The target is a polymerase nucleotidyl transferase domain-containing protein from Fusobacteriaceae.

Target sequence: MNKNEILKKLKENKNIFEEYGVEKIGLFGSYAFGKETSESDIDILIKLKKDKMYKNYCKTKYFLEDLFHKDIDLITINQFEQEYKTKVARDNRDKIRKEILESVIYV

Starting minibinder: SLEASADAIFREAAEVYLNETPETRRIGREVLAEARRRHRAAPTSNERTLLKLFFDTMAEIHWQD

Folding the sequences together gives this model.
């Protein structure tokens, strides 16, 4: 399964993601660059509305794992919007944000 | 330390996802405890791995497959 097949399946299921409170969904990481292996996790970025975020994250993750039959590395934009309390958390978030934003393809 | 760095990342994630209600705050404490346990079993400073560990733990504690 390649980048284009993943993006097509994400587009086809946007109504379901919207039901789960997903405001944005995109592919990033090795699949987005075309550098995946058969053992690569599929890296997905979402933005969740601020209602039932825990349940909606879990519903989205379960749906994606069933859809692709692979482990999904599901990361949210929401974690980047919270006020940082420590320098370590701030530094780590900035690194991750840069890596994700360089590769993400939204559908 | 590796433990302190991981804990900071775990706590920040829990505040975003597991701080909406008293019930989610209780689940957040459970997720934090398990994520810390899993990290101690395989310590790392890799930020991407730490976030994956937290989110996998969060999904697993509430979903029983």
């Amino acid at each position: 399964m390649n980048k284009n097949e993943i993006l097509k399946k994400l587009k086809e299921n946007k109504n379901i993601f919207e039901e789960y409170g997903v405001e944005k969904i995109g592919l990033f990481g090795s699949y987005a660059f075309g550098k995946e292996t058969s053992e690569s996790d599929i890296d997905i970025l979402i933005k969740l509305k601020k209602d039932k975020m825990y349940k909606n994250y879990c519903k989205t993750k379960y749906f994606l794992e069933d859809l692709f039959h692979k482990d999904i590395d599901l990361i949210t934009i929401n974690q980047f919007e919270q006020e940082y309390k420590t320098k370590v958390a701030r530094d780590n978030r900035d690194k991750i944000r840069k890596e994700i934003l360089e590769s993400v393809i939204y559908v | 330390s590796l433990e302190a760095s991981a804990d900071a990342i775990f706590r920040e994630a829990a505040e975003v996802y597991l701080n909406e209600t008293p019930e989610t705050r209780r689940i957040g404490r459970e997720v934090l405890a398990e994520a810390r346990r899993r990290h101690r079993a395989a310590p790392t400073s890799n930020e991407r791995t730490l976030l994956k560990l937290f989110f996998d733990t969060m999904a697993e504690i509430h979903w029983q497959d």

All structures and outcomes here are computed predictions, untested by experiment.

## Round 1: E47P

Q: In the model, does E47P tighten or loosen the complex?

A: It tightens it, and this variant becomes the incumbent, the design to beat. In binder helix 3, Pro47 rests against the target's Asn92 and Ile96, as Glu47 did. An uncharged ring may suit the isoleucine better.

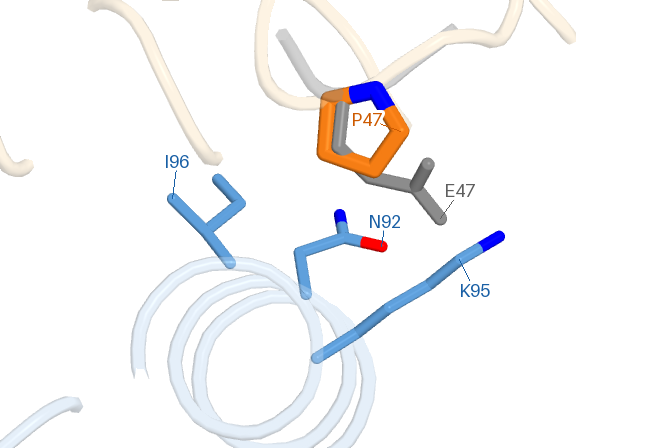
E47P beside target Asn92, Lys95 and Ile96, with the old side chain gray, the new one orange and target residues blue. The close-ups each come from a single predicted structure, whose polar contacts are dashed; the text counts only contacts that most of the models share.

## Round 2: M58R

Q: What is the net effect of M58R on predicted binding?

A: A large loss, so the incumbent stays. Met58 in binder helix 3 lies against target Tyr54 and Tyr57, whereas the arginine variant cannot be placed reliably. This aromatic patch probably resists burying a charge.

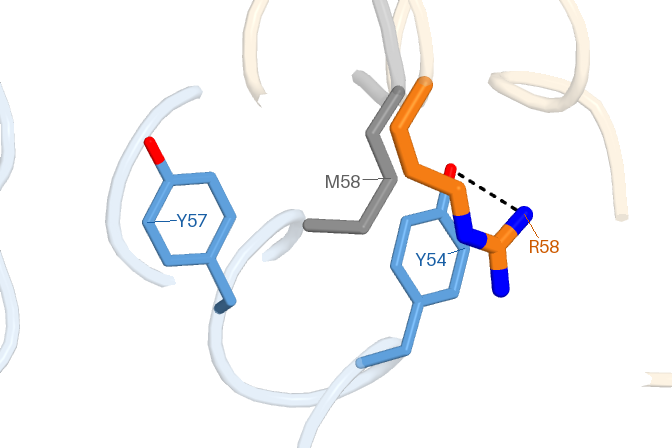
M58R with target Tyr54 and Tyr57.

## Round 3: I9K

Q: Quick check on I9K: gain, loss or wash?

A: A predicted loss. Binder helix 1 keeps Ile9, which touches target Asn92. The lysine variant's placement is uncertain, so a preference for a nonpolar side chain is only an inference.

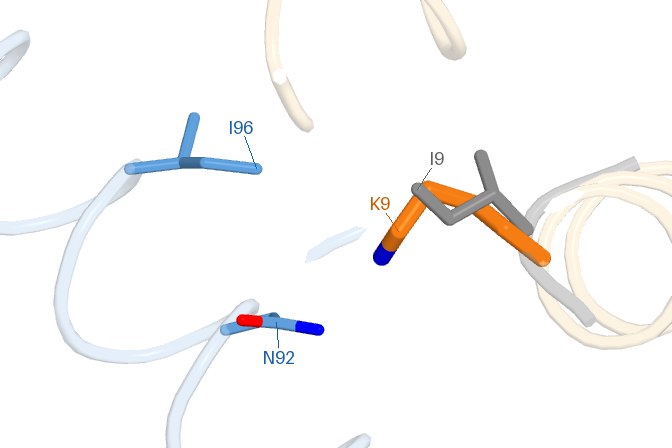
I9K with target Asn92 and Ile96.

## Round 4: E15L

Q: How is E15L predicted to affect complex formation?

A: Hardly at all, and the swap is dropped. Glu15 in binder helix 1 forms a salt bridge with target Lys85, while leucine finds no lasting partner. That bridge appears dispensable.

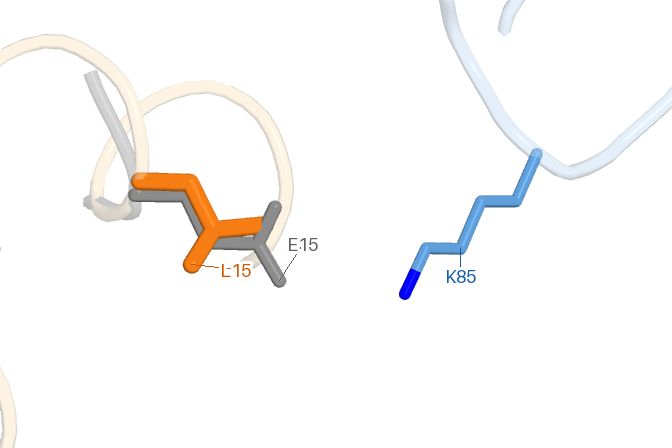
E15L with target Lys85.

## Round 5: R48E

Q: Is modelled binding preserved, improved or reduced by R48E?

A: Reduced, so binder helix 3 keeps Arg48. It forms salt bridges with target Asp43 and Asp73 and leans on Phe28 and Ile75. The variant yields no dependable structure, but those aspartates would likely repel glutamate.

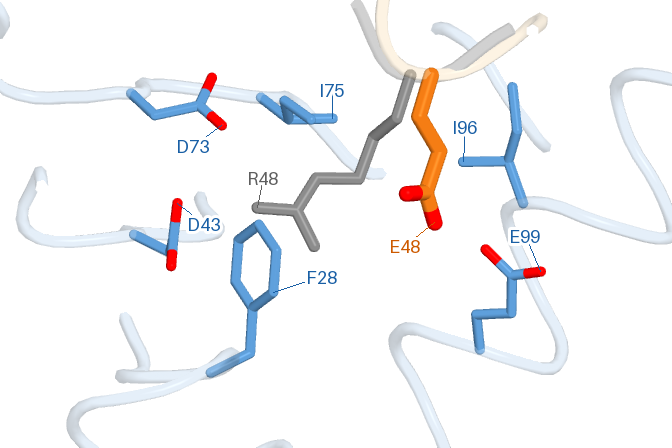
R48E with target Phe28, Asp43, Asp73, Ile75, Ile96 and Glu99.

## Round 6: L18V+E20M

Q: Does L18V+E20M tighten or loosen the modelled complex?

A: It loosens it, and both swaps are discarded. In the binder loop after helix 1, Leu18 contacts target Tyr54, while Glu20 grazes target Lys50, Lys52 and Met53. Valine may be too short, but with paired swaps and an uncertain structure, neither can be blamed.

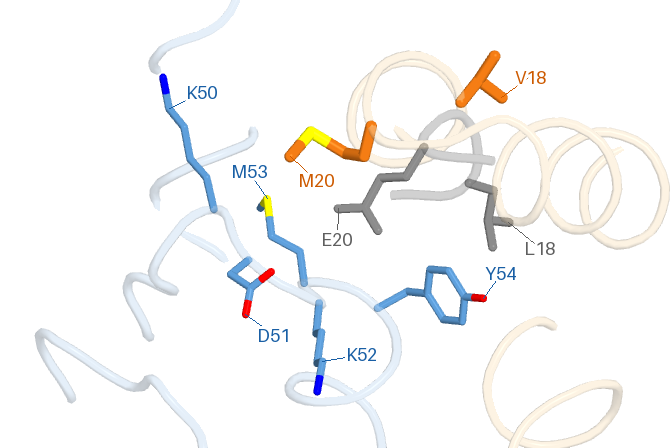
L18V+E20M with target Lys50 through Tyr54.

## Round 7: F55H

Q: What net effect does F55H have on computed binding?

A: A large gain, giving a new incumbent. Phe55 in binder helix 3 sat against target Tyr57 and Ile75. Histidine keeps the Tyr57 contact and adds hydrogen bonds to that tyrosine and the target's Leu74 backbone. A smaller, polar ring seems to suit this partly polar site, though binder Glu12 also gains a salt bridge to target Arg93.

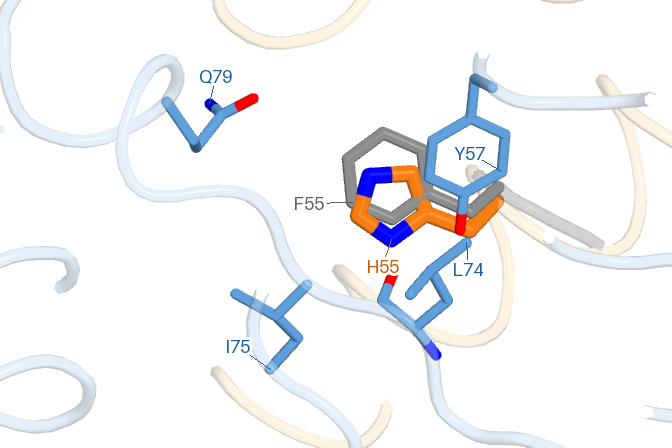
F55H with target Tyr57, Leu74, Ile75 and Gln79.

## Round 8: A13L+L51N

Q: Is A13L+L51N a gain, a loss or a wash?

A: A predicted gain, and both swaps carry forward. In binder helix 1, Leu13 presses against target Gln79, which alanine scarcely reached. In helix 3, Asn51 trades leucine's packing against target Ile75 and Gln79 for a hydrogen bond to Gln79, still touching Ile96. Better engagement of that glutamine may explain the gain, but neither swap is tested alone.

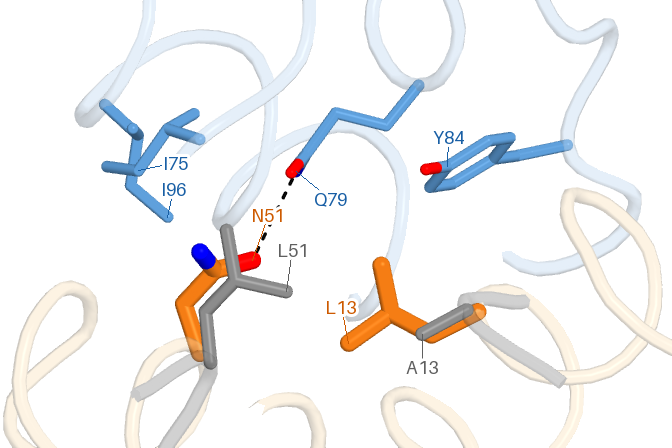
A13L+L51N with target Ile75, Gln79, Tyr84 and Ile96.

## Round 9: E15L+E20Q

Q: What is the prediction for complex formation with E15L+E20Q?

A: Essentially unaffected, so the incumbent stands. Binder position 15 only brushes target Gln82 either way. In the binder loop, Gln20 turns glutamate's glancing contact into a hydrogen bond with the target's Lys50 backbone, without evident benefit.

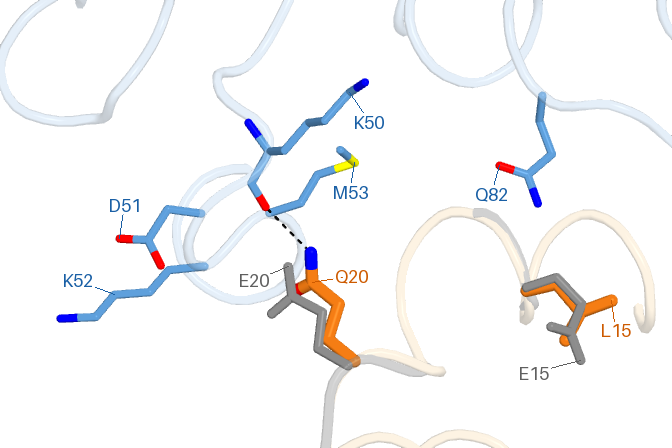
E15L+E20Q with target Lys50 through Met53 and Gln82.

## Round 10: L18I+M58Y

Q: Does L18I+M58Y preserve, improve or reduce predicted binding?

A: It sharply reduces it, and neither swap stays. In the binder loop, Ile18 loses leucine's hold on target Tyr54. Binder Tyr58 retains methionine's contacts with target Tyr54 and Tyr57 and adds target Cys58. Branching near the backbone at 18, shared with the earlier valine, or extra bulk at 58 could be responsible.

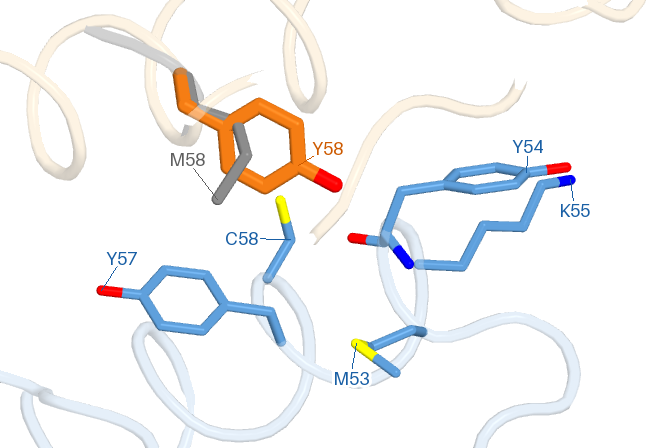
M58Y with target Met53, Tyr54, Lys55, Tyr57 and Cys58.

## Round 11: T24L+W63K

Q: Is the computed complex tighter or looser with T24L+W63K?

A: Tighter, making this the incumbent. In binder helix 2, Leu24 reaches target Tyr54, where threonine had no stable contact. In helix 3, Lys63 gives up tryptophan's contacts with target Lys55, Cys58 and Lys59, but stays against Tyr62 and adds a backbone hydrogen bond to it. Binder His62 also settles against target Tyr54 and Cys58. Fuller coverage of Tyr54 may help, although the swaps' effects cannot be separated.

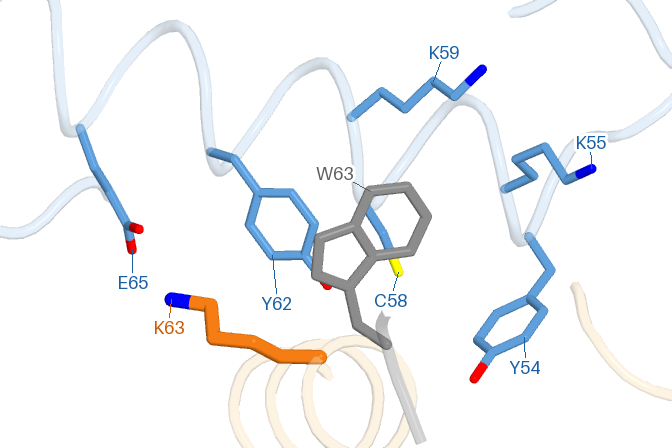
W63K with target Tyr54, Lys55, Cys58, Lys59, Tyr62 and Glu65.

## Round 12: I27R

Q: On balance, what does I27R do to predicted binding?

A: It has no clear effect, so binder helix 2 keeps Ile27. Both side chains lie against target Tyr54. Arginine adds a hydrogen bond to it while binder His62 loses its own, perhaps an even trade.

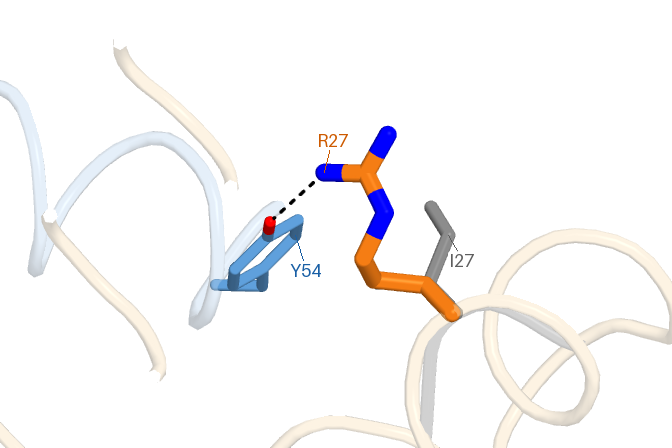
I27R with target Tyr54.

## Round 13: Y17N+L24F

Q: Gain, loss or wash for Y17N+L24F?

A: A large predicted loss, and the pair is rejected. Tyr17 in binder helix 1 nestles against target Met53 and Thr76, hydrogen-bonding to the latter, whereas asparagine merely skims target Tyr54. Binder Phe24 contacts that tyrosine as leucine did. Losing Tyr17 is the likelier cause, though it is not isolated.

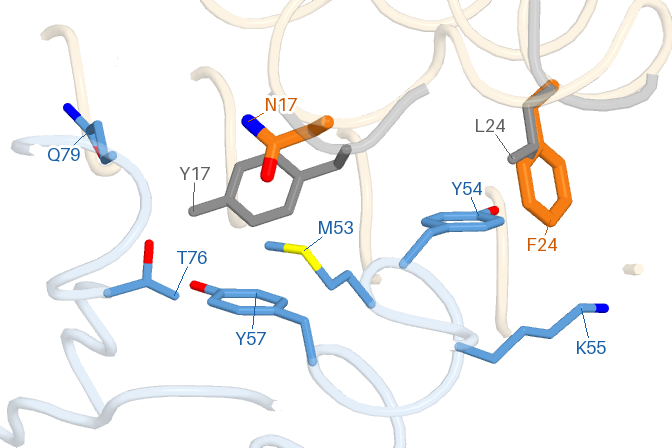
Y17N+L24F with target Met53, Tyr54, Tyr57, Thr76 and Gln79.

## Round 14: V16K+H55Q

Q: How is complex formation expected to respond to V16K+H55Q?

A: It is predicted to be disfavoured, so the incumbent remains. In binder helix 1, Lys16 keeps valine's contacts with target Gln79 and Gln82 but loses Asn78. Binder Gln55 touches target Tyr57, as histidine did, and hydrogen-bonds to it and Gln79, while binder Leu13 loses its Gln79 contact. The new bonds may not repay the lost packing, and either swap could be responsible.

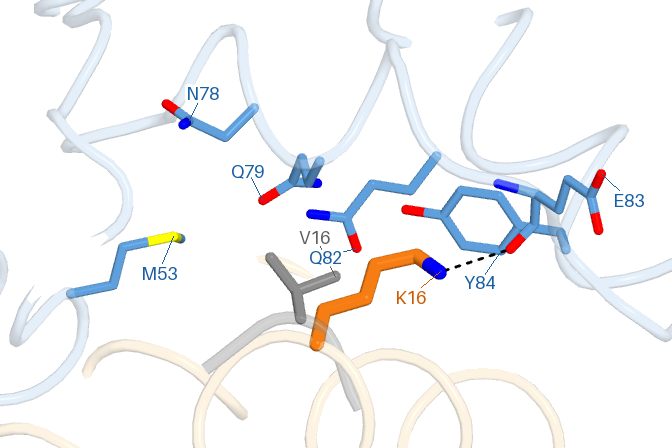
V16K with target Met53, Asn78, Gln79 and Gln82 through Tyr84.

## Round 15: V16Q

Q: Is predicted binding preserved, improved or reduced following V16Q?

A: Preserved, and the binder keeps Val16. Glutamine still meets target Asn78 and Gln79, exchanges Gln82 for Met53, and hydrogen-bonds to Thr76. The cost of taking its amide out of water may offset that bond.

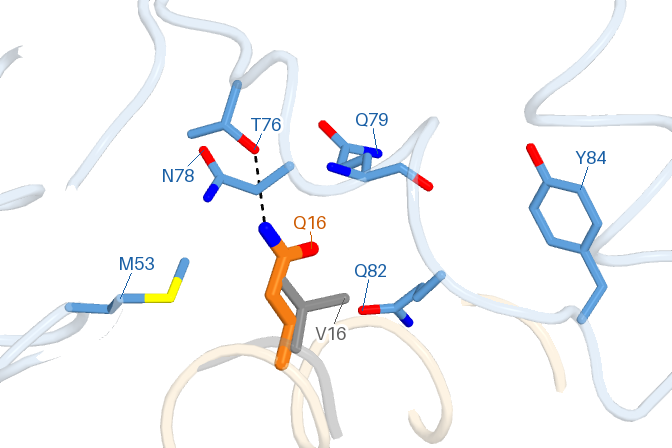
V16Q with target Met53, Thr76, Asn78, Gln79, Gln82 and Tyr84.

## Round 16: V16N

Q: In the model, does V16N tighten or loosen the complex?

A: Neither appreciably, so the incumbent holds. Binder Asn16 retains target Gln79 and Gln82 but lacks valine's contact with Asn78. This position apparently accepts several uncharged side chains.

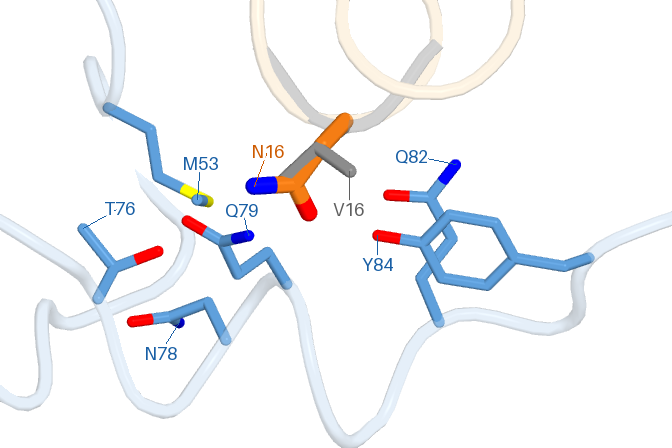
V16N with target Met53, Thr76, Asn78, Gln79, Gln82 and Tyr84.

## What this target wants

The best design comes from round 11. It carries A13L+T24L+E47P+L51N+F55H+W63K and is predicted to bind far better than the start.

Final sequence: SLEASADAIFRELAEVYLNETPELRRIGREVLAEARRRHRAAPTSNPRTLNKLFHDTMAEIHKQD

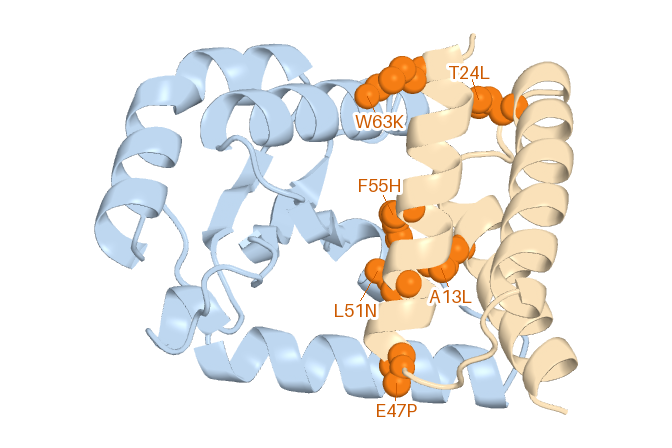
The final complex, with the target pale blue, the binder pale orange and side chains that differ from the start as orange spheres.

The predictions favour nonpolar packing around target Tyr54 and Tyr57, supplied by binder Met58 with Leu18, Leu24 and Ile27. They prefer a small polar ring, binder His55, beside target Tyr57, and a positive charge, binder Arg48, facing target Asp43, Asp73 and Glu99. Binder Ile9 and Pro47 suit the target helix bearing Asn92 and Ile96. Paired swaps give less direct support for binder Tyr17 against target Met53 and Thr76, binder Leu13 and Asn51 around target Gln79, and binder Leu24 together with Lys63.

On the binder, position 15 tolerates leucine, 16 neutral amides, 20 glutamine and 27 arginine. The predictions argue against Arg58, Lys9 and Glu48, and more tentatively against shrinking Tyr17 or replacing Leu18 with valine or isoleucine. An added hydrogen bond alone is no assurance of better predicted binding.